Q: What are the target and the starting design?

A: The target is bacterial L-fuculose-phosphate aldolase: MDILKQNIIAAKDDLILAARRAVSSGLQTGTGGNISVRVPGSGLMVVKASGVAFDECVHDNIVVTDFQGNVQEGNLKPTQEFVLHASLYEKYGNIGAIVHTHSPYSIAWTYTKKDLPLITQHAMLKLKHSIPNLSYDTPTIPKEGMLEIYKNMDEKSGLQAFLLEGHGIVAIGKSAVKACQTAELIEETAKIVYLDAVLKSTLKEL

The binder is a nanobody, numbered sequentially along its chain: DVQLQASGGGSVQAGGSLRLSCVASQNILDFYLMGWYRQVPGSQRERVALISDDDTLYAGSVEGRFTISRDNAKNSIYLQMNNLKPEDSAVYYCRANLGRSYWGQGTQVTVSS

A model of the two together, with the target as the first chain:
Amino acid sequence: MDILKQNIIAAKDDLILAARRAVSSGLQTGTGGNISVRVPGSGLMVVKASGVAFDECVHDNIVVTDFQGNVQEGNLKPTQEFVLHASLYEKYGNIGAIVHTHSPYSIAWTYTKKDLPLITQHAMLKLKHSIPNLSYDTPTIPKEGMLEIYKNMDEKSGLQAFLLEGHGIVAIGKSAVKACQTAELIEETAKIVYLDAVLKSTLKEL
Amino acid sequence: DVQLQASGGGSVQAGGSLRLSCVASQNILDFYLMGWYRQVPGSQRERVALISDDDTLYAGSVEGRFTISRDNAKNSIYLQMNNLKPEDSAVYYCRANLGRSYWGQGTQVTVSS
Repeated sequence: MDILKQNIIAAKDDLILAARRAVSSGLQTGTGGNISVRVPGSGLMVVKASGVAFDECVHDNIVVTDFQGNVQEGNLKPTQEFVLHASLYEKYGNIGAIVHTHSPYSIAWTYTKKDLPLITQHAMLKLKHSIPNLSYDTPTIPKEGMLEIYKNMDEKSGLQAFLLEGHGIVAIGKSAVKACQTAELIEETAKIVYLDAVLKSTLKEL
Repeated sequence: DVQLQASGGGSVQAGGSLRLSCVASQNILDFYLMGWYRQVPGSQRERVALISDDDTLYAGSVEGRFTISRDNAKNSIYLQMNNLKPEDSAVYYCRANLGRSYWGQGTQVTVSS
């Protein structure tokens, strides 16, 4: 009992730290996006409530829920992307946190319909794979839509993220800060890809 | 298994300072984060300070008075506690995250008026 309660408290604190970092680094504004942290050994996660901004997260407004949607703590509604978070935790025991941000350079890239190329040495070393660009007909991913995510994760050993067309970044990590750092690197990469394309176009005009 | 040894607690008058130390049994660069929590009897354990790379998170009641830091060469984190108040009296626990939480045994801090 005391250990589970302490682990829930710790997971909430880890969520708060990473969510604040995501705002500070420009990954997320407003009440969009979602973030969760696994509560180890419990079948639980802590998740940002729907309608709460990343930098407004506090203990009292963070939802504690199992992977079937049974809320253990809080009266607020969990993220509308509940299926995404819960399904990943159930499928992959080594995922400690999941960060989904509506990051502008990454979103813009998704409209090219292409995977995000890793064009910097740092991105290639850290991310290892081009970032899959996935498309769904609905604003939330249904359970059957998870099959394409599983295929990418199973085929690309060490894949840490993917893009959702028109939505943004989904990053996973062994911790919330690690997942947030992955999202930061993806948004940075998308920005650099854009700037590279602009510079190449400009130089052609000379 | 990860082991954390906290020390540096003691008794001090209000306005005084203490420095807590936590030594890890392994390289602290492996941890995703570390931090300090505190607990008074009958209450839940509460976050005092967290550190992960360059990011820190403090409890509002200690911000500006307490500083968390780390020394990678000594596999240690520290909590410098300045301008101590009686309400800072608690058992202080070191925490490390490496996929799950690992906790130290705690060190008692007692601040008298």

All structures and effects on binding here come from computation, not measurement.

Q: How does the nanobody sit?

A: Mostly along a helix near the target's N-terminus. Framework residues Y37 and R47 meet target D13, while R95 and N97 in CDR3 engage target D14. In CDR2, L57 rests on target I16, L17 and R20, and D55 pairs with target R21. Y32 in CDR1 reaches a second patch, target K174, S175 and K178. This design is the first template, replaced whenever a round improves on it.

Q: Is Y32N + L57F + S101G predicted to bind better or worse than the template?

A: Much worse, with no reliable placement on the target. The substitutions shorten the side chain against target K174, S175 and K178, enlarge the one against I16, L17 and R20, and remove a serine that grazes N7 and A10. The blame cannot be divided among them.

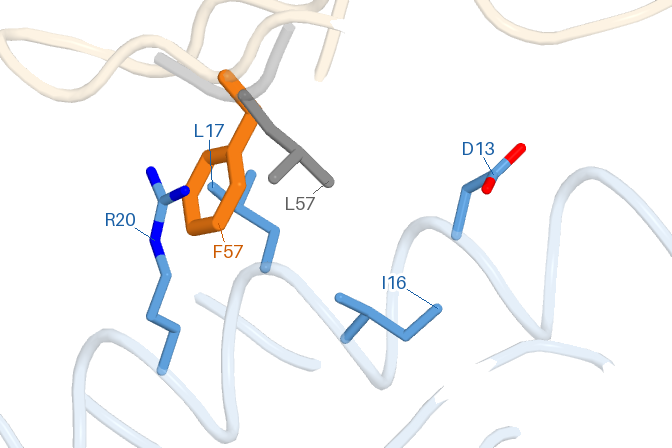
L57F overlaid on the template's pose near target D13, I16, L17 and R20, with the old side chain gray, the new one orange and target residues blue. Here and below, any dashes link polar atoms that lie close in one sampled model; the description keeps to bonds found in a majority of the models.

Q: With L98D, would the modelled complex be more or less stable?

A: Less stable. Binder L98 in CDR3 has no steady contact, and the aspartate only brushes target K174. Binder D53 gains a salt bridge to target R21, but N97 loses its hydrogen bond to target D14 and R95 leaves target A10, suggesting that the loop shifts unfavorably.

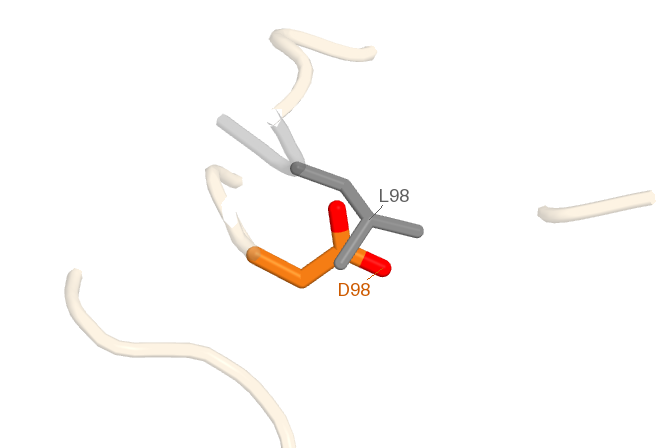
L98D, with no target residue near enough to show.

Q: In the model, does D55E tighten or loosen the complex?

A: It loosens it greatly. The salt bridge to target R21 gives way to glancing contact with L17 and R21. The charge is unchanged, so the extra methylene probably misplaces the carboxylate.

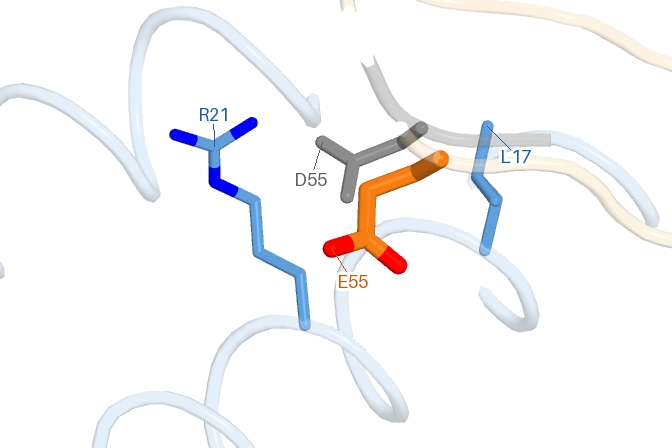
D55E beside target L17 and R21.

Q: Is the R95A variant expected to bind less or more avidly?

A: Far less avidly, and the model finds no dependable pose. Alanine can neither replace the arginine's salt bridge to target D14 nor match its reach toward A10.

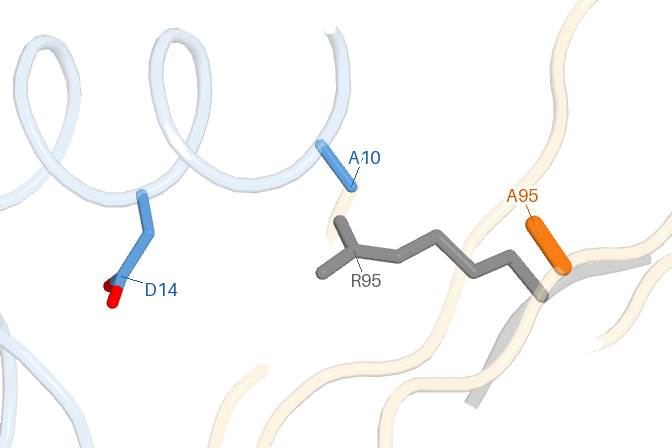
R95A beside target A10 and D14.

Q: What is the predicted call on L29S + N97D + R100G: keep, cut or indifferent?

A: Cut; predicted binding falls sharply and the pose becomes uncertain. Binder L29 has no steady contact, R100 lies against target P40, and N97 hydrogen-bonds to target D14. An aspartate facing D14 could repel it, though this round does not isolate that effect.

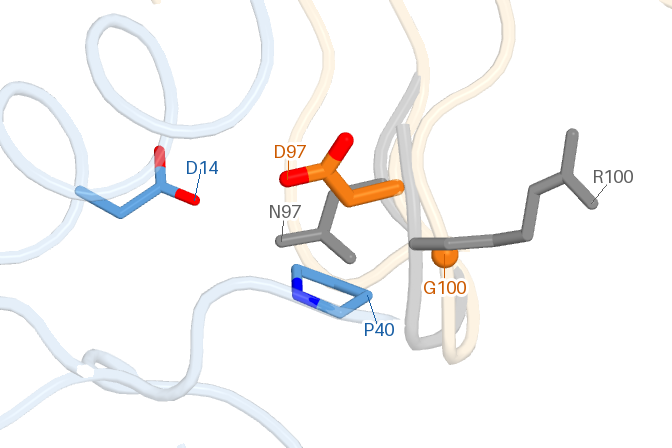
N97D + R100G overlaid on the template's pose near target D14 and P40.

Q: Does Y32Q make predicted binding better or worse?

A: Worse. Glutamine still touches target K174 and S175 but loses K178. A flat ring may cover that lysine's hydrocarbon stretch better than a flexible amide does.

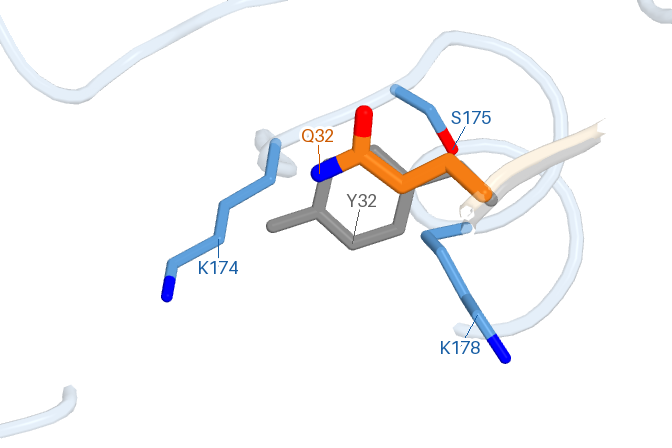
Y32Q beside target K174, S175 and K178.

Q: Would Y32H + D53G + R100G make the modelled complex more or less stable?

A: More stable, so this becomes the template. Histidine keeps a ring against target S175 and K178, lets go of K174 and adds a hydrogen bond to S175. The glycines give up binder D53's hydrogen bond to target Q181 and binder R100's contact with P40. The new bond is a plausible gain, but this round alone cannot assign credit.

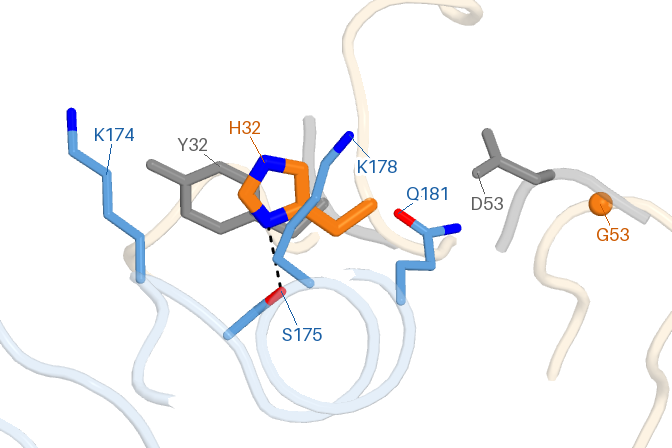
Y32H + D53G near target K174, S175, K178 and Q181.

Q: Does R95K tighten or loosen the computed complex?

A: It loosens it severely, leaving no trustworthy pose. Lysine keeps the positive charge, so pairing with target D14 seems to need arginine's longer reach or its broad guanidinium group.

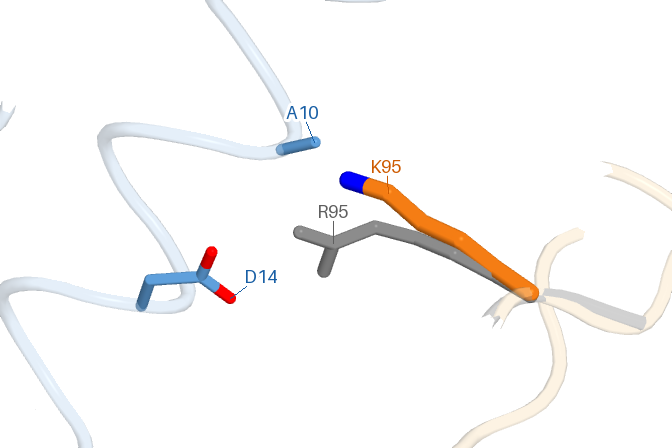
R95K overlaid on the template's pose near target A10 and D14.

Q: Should we expect the L33E variant to bind less or more avidly?

A: Far less avidly, without a settled pose. Binder L33 in CDR1 packs against target D14, so glutamate would replace a nonpolar contact with a likely repulsion between two acids.

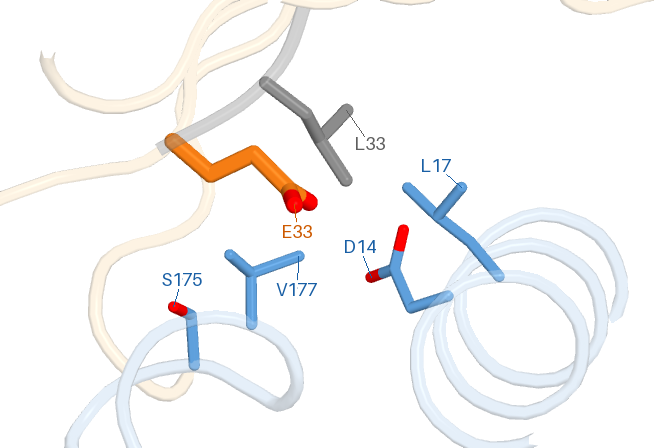
L33E near target D14, L17, S175 and V177.

Q: Do the predictions say to keep or cut S52P + L57F + R95G?

A: Cut; modelled binding is far worse and no convincing pose emerges. Proline constrains CDR2 where serine skims target L17 and V177, phenylalanine adds bulk against I16, L17 and R20, and glycine removes the arginine paired with D14. Given R95A, that loss could suffice, so the others cannot be judged.

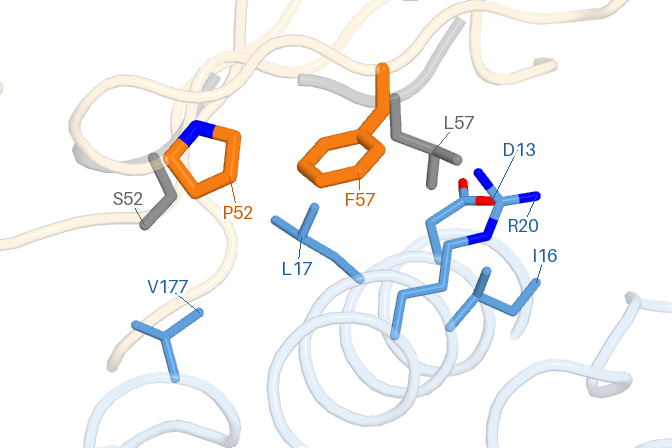
S52P + L57F overlaid on the template's pose near target I16, L17, R20 and V177.

Q: On the current template, is L98D predicted to bind better or worse?

A: Better, and it is carried forward. Neither leucine nor aspartate holds a steady contact, so the contacts do not explain the gain. The same substitution hurt before Y32H + D53G + R100G, showing that its effect depends on the rest of the binder.

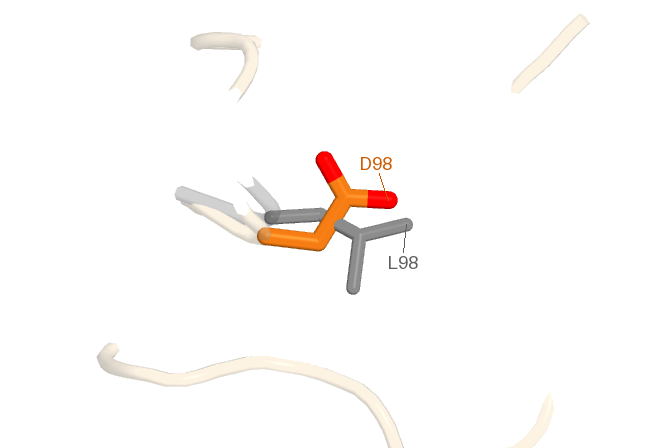
L98D, with no target residue within drawing range.

Q: If D55E goes into this template, is the modelled complex more or less stable?

A: Less stable. Glutamate again loses the salt bridge and only grazes target L17 and R21. The shorter acid seems to fit in both backgrounds.

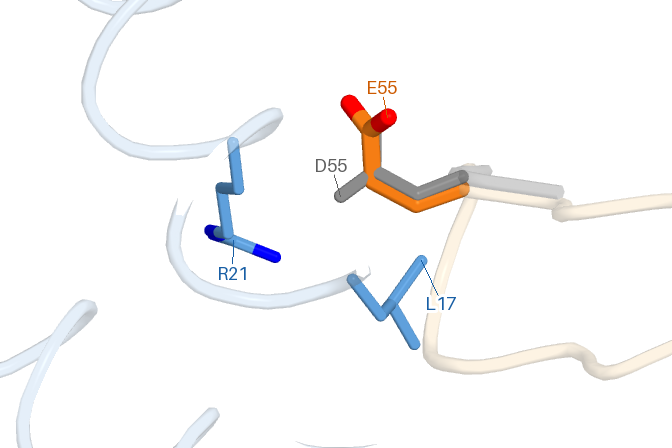
D55E next to target L17 and R21.

Q: In the model, does H32Y tighten or loosen the complex?

A: It loosens it greatly. Tyrosine still packs on target S175 and K178, but the hydrogen bond to S175 disappears. This reversal isolates the histidine's value, which probably comes from combining a compact ring with a well-placed polar nitrogen.

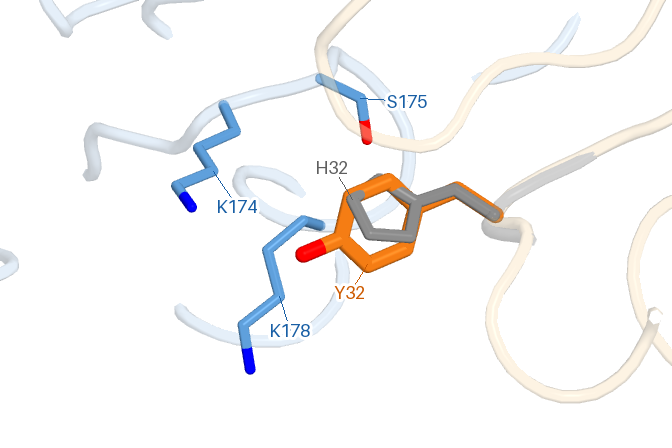
H32Y beside target K174, S175 and K178.

Q: Is D55Y + T56S + N97Y expected to bind less or more avidly?

A: Far less avidly, with no credible pose. Tyrosines replace both the acid paired with target R21 and the amide bonded to D14, while serine trims a threonine that skims L17. Lost pairing and crowding are both plausible causes.

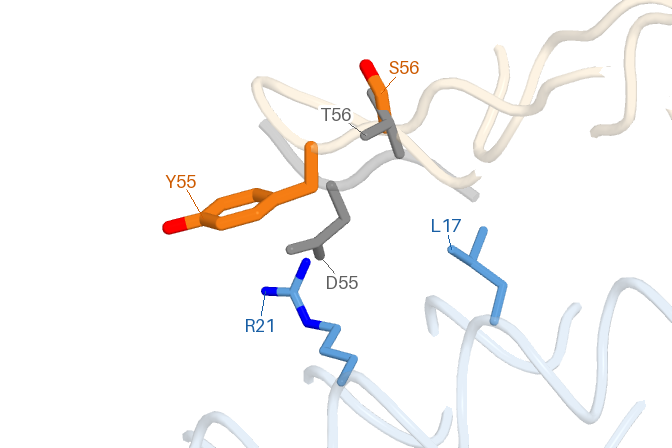
D55Y + T56S overlaid on the template's pose near target L17 and R21.

Q: What is the model's call on N97S: keep, cut or indifferent?

A: Keep; predicted binding improves, making this the template. Serine gives up the hydrogen bond to target D14 and hardly touches it. However, binder D98 gains a salt bridge to target K174, and binder Q44 now packs on target K5. The smaller side chain may let CDR3 settle into a better position.

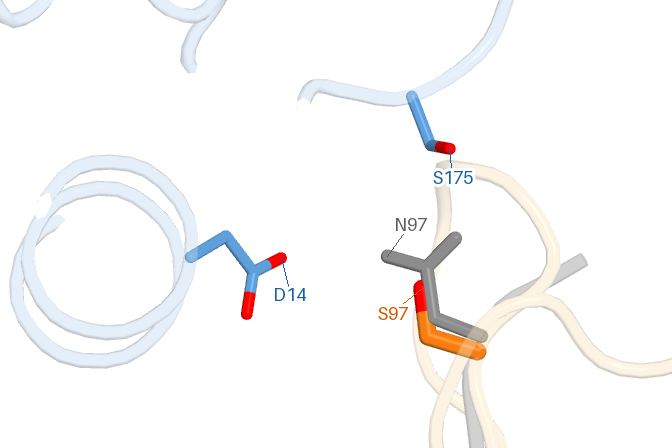
N97S near target D14 and S175.

Q: Does R95H leave predicted binding better or worse?

A: Much worse. Histidine touches target A10 but loses the salt bridge to D14. Binder D98 also loses target K174, and L50 loses target L17. New hydrogen bonds from binder S101 and W103 to target N7, and Y37 packing on target I9, do not compensate. A short, mostly neutral ring seems unable to do arginine's job.

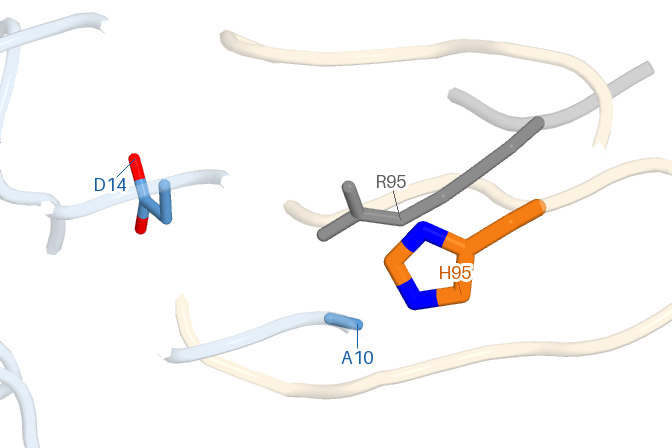
R95H beside target A10 and D14.

Q: Which design comes out best overall?

A: The one carrying Y32H + D53G + N97S + L98D + R100G. It is predicted to bind far better than the starting design, with a confidently modelled interface.

Its sequence is: DVQLQASGGGSVQAGGSLRLSCVASQNILDFHLMGWYRQVPGSQRERVALISGDDTLYAGSVEGRFTISRDNAKNSIYLQMNNLKPEDSAVYYCRASDGGSYWGQGTQVTVSS

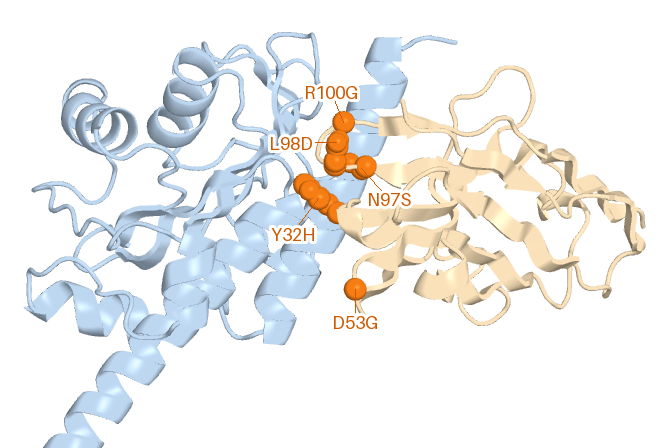
The final complex, with the target pale blue, the binder pale orange and side chains that differ from the start as orange spheres.

Q: What does this target want from a binder?

A: The predictions favor precisely fitted charge pairs along the N-terminal helix: arginine at binder 95 for target D14, and aspartate at 55 for target R21. At the second patch they favor histidine at 32, bonded to target S175, and a small serine at 97 alongside aspartate at 98, which pairs with target K174 in that setting.

The best model also retains binder Y37 and R47 on target D13, leucines 33, 50 and 57 around target L17, and Q44, R45 and W103 near the helix's start, though most of these were never varied alone. The side chains at 53 and 100 appear dispensable.

The predictions argue against glutamate at 33, tyrosine or glutamine at 32, and any of the replacements tried at 55 and 95, even those that preserve the charge.